# Substitutions in an antibody Fv designed against a glycine cleavage H protein

The target was the probable glycine cleavage system H protein from Natronomonas pharaonis.

Target sequence: MSFDVPADRRYLESHEWAQPDDDVVRVGITDFAQDELGDIVFVELPSVGDRIEHEAEFGVIESIKAVSDLYAPVSGEVVAVNDDLEDAPELVNDDPFGDGWLLEVEADGDDYESLLTADEYEAQIA

Starting Fv, numbered sequentially along each chain: VH: QVQLVQSGAEVKKPGASVKVSCKASGYTLTGNKVNWVRQAPGQGLEWMGEISSSLGTAYYDEKFQGRVTMTRDTSISTAYMELSRLRSDDTAVYYCARKEISLLANEVYWGQGTTVTVSS VL: DIQMTQSPSFLSASVGDRVTITCRASQSIKRRLAWYQQKPEKAPKRLIYKGYWLDSGVPSRFSGSGSGTEFTLTISSLQPEDFATYYCQQHSGSTSTFGQGTKLEIK

Every structure and binding outcome here was computed, with nothing measured experimentally.

## Heavy N106L

Heavy N106L, in CDR-H3, left predicted affinity about the same and was not kept. Asn106 had only grazed target Val67 and Ser68, and leucine merely brushed Val67, so the extra hydrophobicity apparently found little to cover.

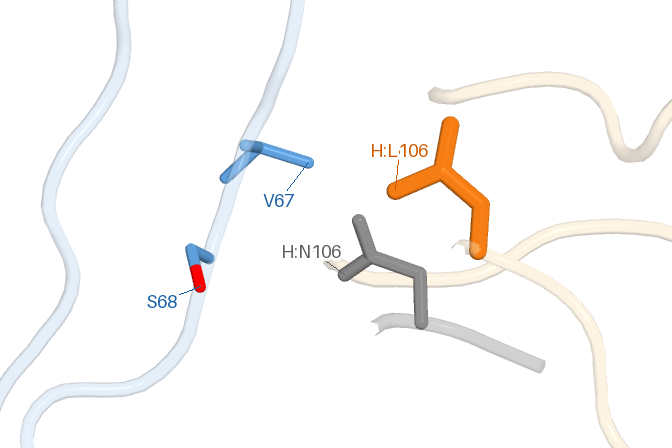
Heavy N106L beside target Val67 and Ser68, with the old side chain gray, the new one orange and target residues blue. Only one of the repeated predictions is pictured each time, with dashes for its possible hydrogen bonds; some don't hold up in repeat predictions, and the text doesn't count them.

## Light Y49W + K50L

Predicted affinity hardly moved with light Y49W + K50L, so the starting design stayed. Either aromatic at framework position 49 rested against target Val67. In CDR-L2, Leu50 gave up lysine's salt bridge to target Asp69 but reached Val60, possibly an even trade.

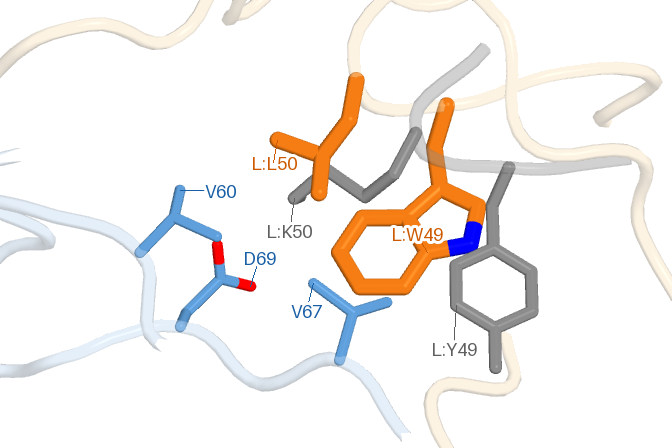
Light Y49W + K50L with target Val60, Val67 and Asp69.

## Light R31I + K50H

Light R31I + K50H made no real difference to predicted affinity and was set aside. In CDR-L1, Ile31 exchanged a salt bridge with target Glu62 for contact with Val60 and a backbone hydrogen bond to Glu44. Light His50 replaced the salt bridge to target Asp69 with a hydrogen bond. Neither original charge pair seemed indispensable.

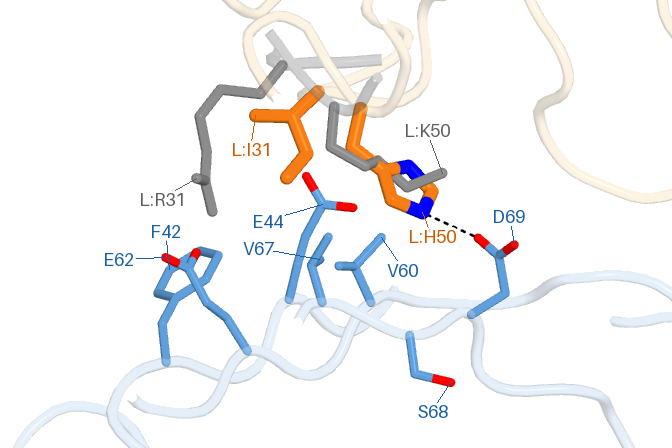
Light R31I + K50H with target Glu44, Val60, Glu62, Val67 and Asp69.

## Heavy L103I

With heavy L103I, in CDR-H3, predicted affinity was essentially unchanged, and leucine stayed. Leu103 had hydrogen-bonded to target Ser14 and nestled against His15, Glu16, Ile29 and Leu37. Isoleucine lost target Ser14, Glu16 and Ile29 but picked up Ala33 and Glu36, which may have compensated.

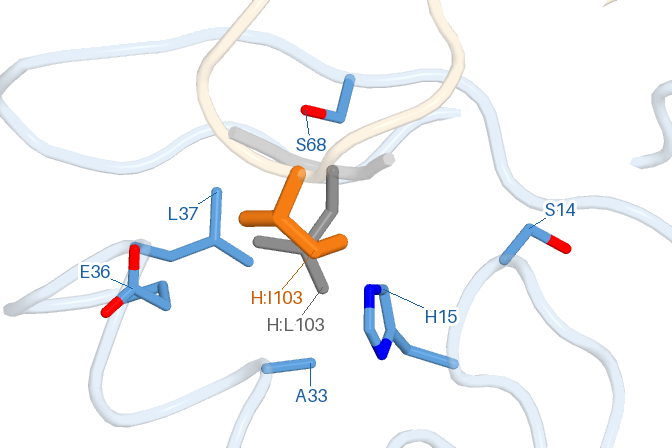
Heavy L103I, with the old binder laid onto the new pose, near target Ser14, His15, Ala33, Glu36 and Leu37.

## Light G93V

Light G93V, in CDR-L3, gave higher predicted affinity and became the best design so far. Glycine had skimmed target Glu57, and valine made only faint contact with Ala56 and Glu57. These contacts did not explain the gain, although replacing a flexible glycine may have steadied the loop.

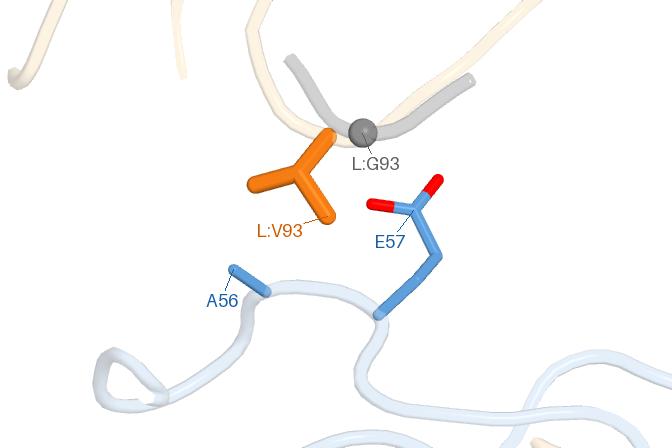
Light G93V beside target Ala56 and Glu57.

## Heavy G31H + S52N

Predicted affinity was slightly higher with heavy G31H + S52N, and both were carried forward. In CDR-H1, His31 leaned against target Glu13, where glycine had made no lasting contact. In CDR-H2, Asn52 turned a marginal contact with target Glu55 into a hydrogen bond, while heavy Ser54 lost its own bond to that residue. Longer polar side chains may have suited this acidic patch, but neither substitution was tested alone.

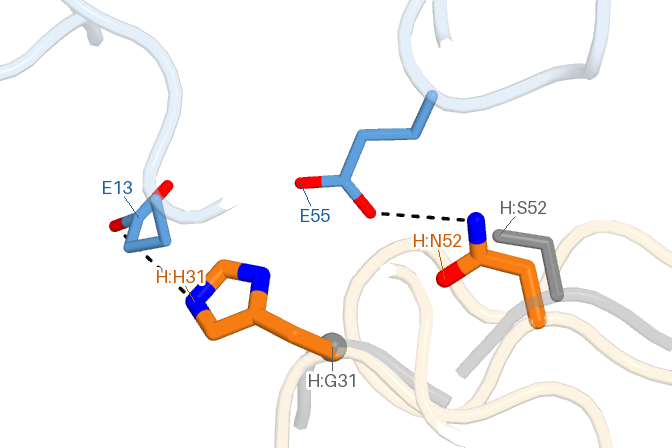
Heavy G31H + S52N with target Glu13 and Glu55.

## Heavy L104Q

Heavy L104Q, in CDR-H3, gave far lower predicted affinity and was discarded. Leu104 had covered target His15 and the helical residues Phe32, Ala33, Glu36 and Leu37. Glutamine hydrogen-bonded to His15 and still touched Glu36, but lost the nonpolar partners. Neighboring heavy Leu103 also lost its backbone-to-backbone bond with target Ser14. A hydrogen bond was probably poor compensation for uncovering a hydrophobic surface.

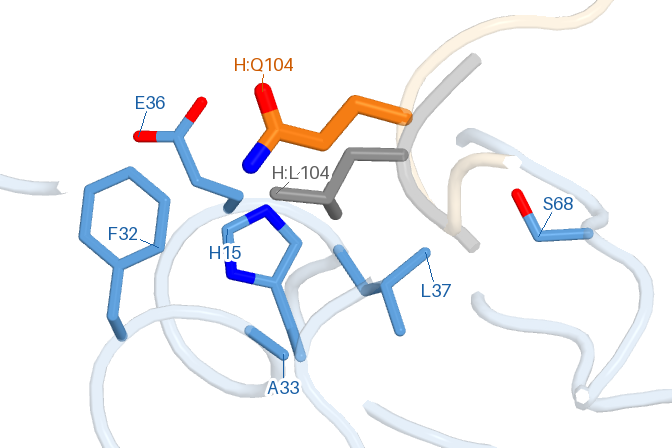
Heavy L104Q with target His15, Phe32, Ala33, Glu36 and Leu37.

## Heavy H31K + L104N

The heavy H31K + L104N mutant fell far below the best design so far in predicted affinity and was dropped. Lys31 formed salt bridges with target Glu13 and Glu55. Asn104, however, lost all of leucine's packing and made only a backbone hydrogen bond to target Ser68. Given L104Q, position 104 was the likelier cause, though an effect of Lys31 could not be excluded.

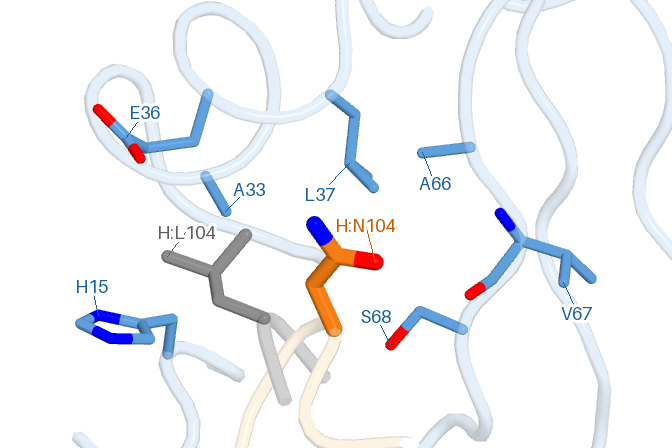
Heavy L104N with target His15, Ala33, Glu36, Leu37 and Ser68.

## Heavy K33Y + S54H + S102N

Heavy K33Y + S54H + S102N raised predicted affinity, making this mutant the best design so far. In CDR-H1, Tyr33 traded a salt bridge with target Glu57 for a hydrogen bond to the backbone of Glu55. In CDR-H2, His54 lay against target Glu55 and hydrogen-bonded to it, where serine had scarcely reached. Asn102, in CDR-H3, remained as peripheral as serine had been. Fuller engagement of target Glu55 was a plausible explanation, but this mutant could not apportion the credit.

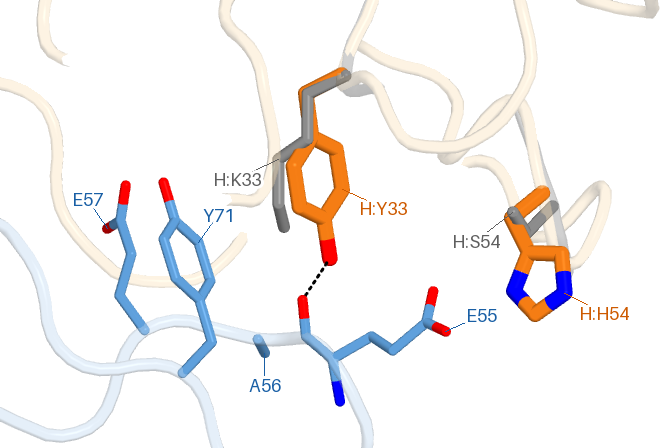
Heavy K33Y + S54H with target Glu55, Ala56, Glu57 and Tyr71.

## Light H91K

Predicted affinity stayed level after light H91K, in CDR-L3, and histidine was retained. Lysine converted a glancing contact with target Glu57 into a salt bridge. Such pairs often yield little because both charges must shed water, which may have applied here.

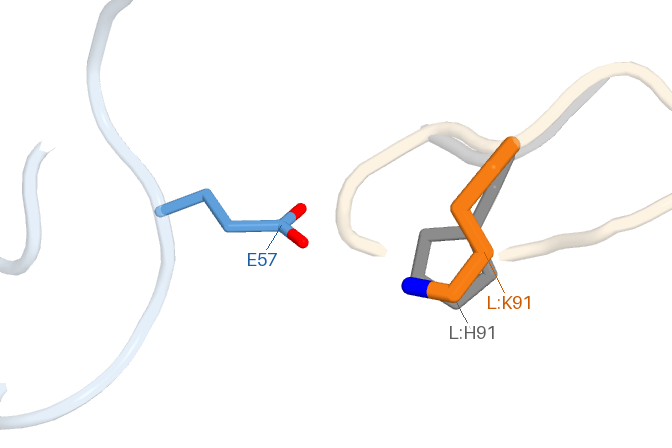
Light H91K beside target Glu57.

## Heavy H31L + N52S

Heavy H31L + N52S lowered predicted affinity and was rejected. Leu31 still touched target Glu13 and also reached Glu55, but Ser52 lost the hydrogen bond to Glu55. Either that loss or placing a nonpolar side chain among carboxylates could have been responsible.

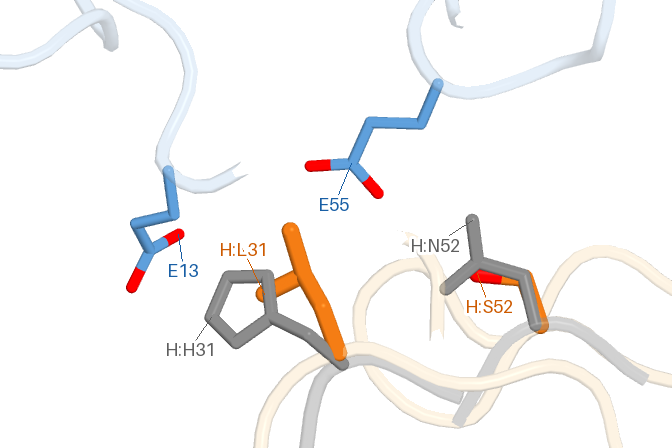
Heavy H31L + N52S with target Glu13 and Glu55.

## Heavy L103I in the updated background

Applied to the best design so far, heavy L103I again left predicted affinity about the same and was not adopted. This time isoleucine preserved the backbone hydrogen bonds to target Ser14 and Ser68. It kept target His15 and Leu37 while exchanging Glu16, Ile29 and Ala33 for Ile61 and Leu70, suggesting room for either branched shape.

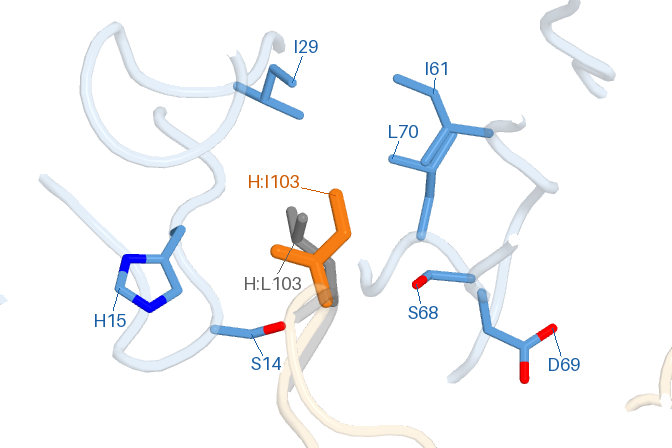
Heavy L103I with target Ser14, His15, Ile29, Ile61, Ser68 and Leu70.

## Heavy Y33F + heavy L103I + light R32S

No clear shift in predicted affinity followed heavy Y33F + heavy L103I + light R32S, and none was kept. Lacking a hydroxyl, heavy Phe33 lost the bond to target Glu55 and rested against Tyr71. Heavy Ile103 held its backbone bonds, while light Ser32, in CDR-L1, gave up the salt bridge to target Glu44. The lost polar contacts appeared dispensable, at least in this combination.

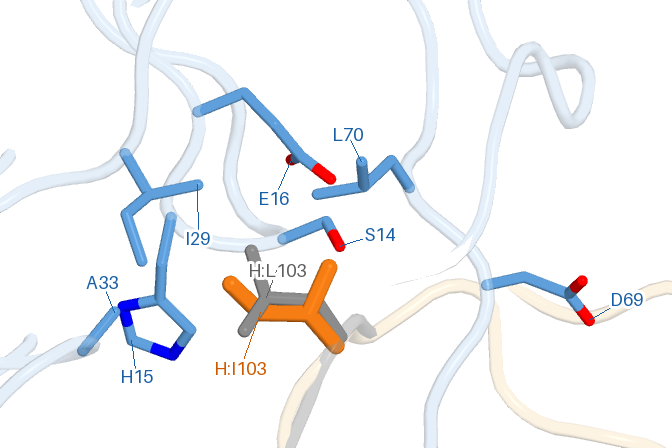
Heavy L103I with target Ser14, His15, Ile29, Ala33 and Leu70.

## Heavy L55T + light V93P

Heavy L55T + light V93P roughly matched the best design so far in predicted affinity and did not replace it. In CDR-H2, Thr55 only grazed target His54 and Glu55, which leucine had covered. Light Pro93 sat against target Glu57, as valine by then did. Proline also restricts the backbone, consistent with the idea of a steadier loop.

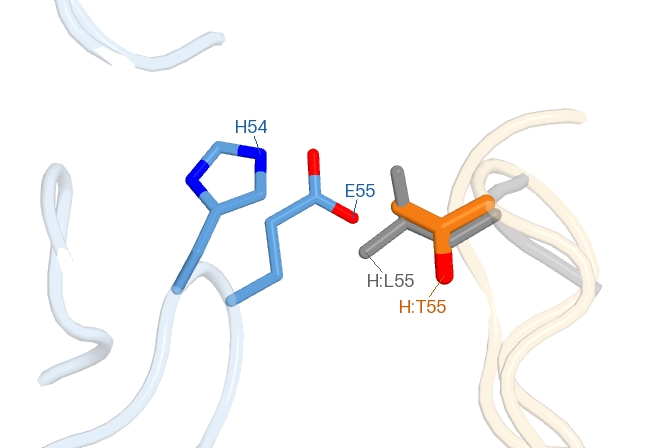
Heavy L55T beside target His54 and Glu55.

## Heavy N102D + L103I

Predicted affinity held steady with heavy N102D + L103I, so the pair was left out. Asp102 added a hydrogen bond from its backbone to target Ser14, an interaction that needs no charge. Heavy Ile103 again reached target Ile61 and Leu70, apparently a comparable fit.

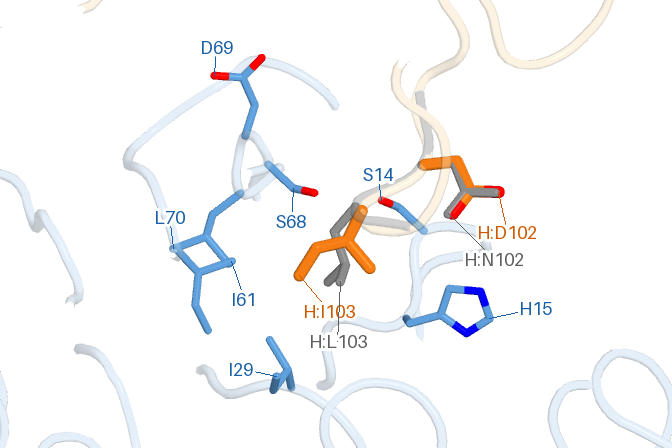
Heavy N102D + L103I with target Ser14, His15, Ile61, Ser68 and Leu70.

## Heavy Y33W + light R31H

Heavy Y33W + light R31H was neutral for predicted affinity and went no further. Heavy Trp33 kept the hydrogen bond to the target Glu55 backbone and added contact with Ala56. Light His31 lost arginine's contacts with target Phe42 and Glu62. The effects may have been small or may have offset each other.

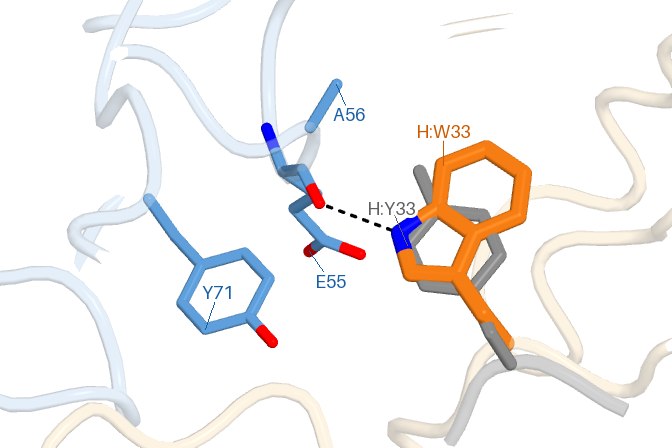
Heavy Y33W with target Glu55, Ala56 and Tyr71.

## Heavy Y33K

The reversion heavy Y33K produced similar predicted affinity, and tyrosine stayed. Lysine also hydrogen-bonded to the target Glu55 backbone. This suggested that the gain from heavy K33Y + S54H + S102N owed more to the other two substitutions, with the contacts pointing toward heavy His54.

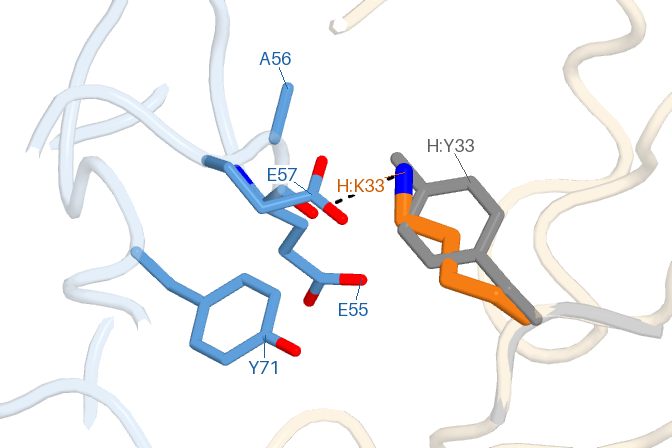
Heavy Y33K with target Glu55, Ala56, Glu57 and Tyr71.

## The final design and what the target favored

The best design overall carried heavy G31H + K33Y + S52N + S54H + S102N and light G93V. Its predicted affinity was far higher than that of the starting Fv, and its interface was modelled with confidence.

Final sequence: VH: QVQLVQSGAEVKKPGASVKVSCKASGYTLTHNYVNWVRQAPGQGLEWMGEINSHLGTAYYDEKFQGRVTMTRDTSISTAYMELSRLRSDDTAVYYCARKEINLLANEVYWGQGTTVTVSS VL: DIQMTQSPSFLSASVGDRVTITCRASQSIKRRLAWYQQKPEKAPKRLIYKGYWLDSGVPSRFSGSGSGTEFTLTISSLQPEDFATYYCQQHSVSTSTFGQGTKLEIK

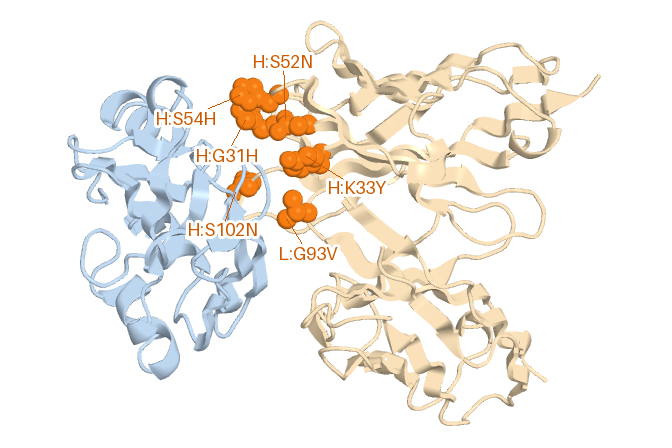
The final complex, with the target pale blue, the binder pale orange and side chains that differ from the start as orange spheres.

The predictions most clearly favored hydrophobic side chains in CDR-H3. Heavy Leu104 covered the target helix around Phe32, Ala33 and Leu37, while heavy position 103 accepted leucine or isoleucine. Around target Glu13 and Glu55, they favored polar side chains with enough reach, namely heavy His31, Asn52 and His54, although these were only tested in combinations. Heavy position 33 was permissive. At light position 93, valine was preferred over glycine, and proline appeared acceptable.

Heavy Lys99, paired with target Asp69, and light Tyr52 and Trp53, near target Glu62, also belonged to the modelled interface but were never varied. Individual light-chain salt bridges seemed replaceable, and adding one to target Glu57 brought no predicted gain. The predictions argued against giving up heavy His31 and Asn52 together and, most strongly, against a polar amide in place of heavy Leu104.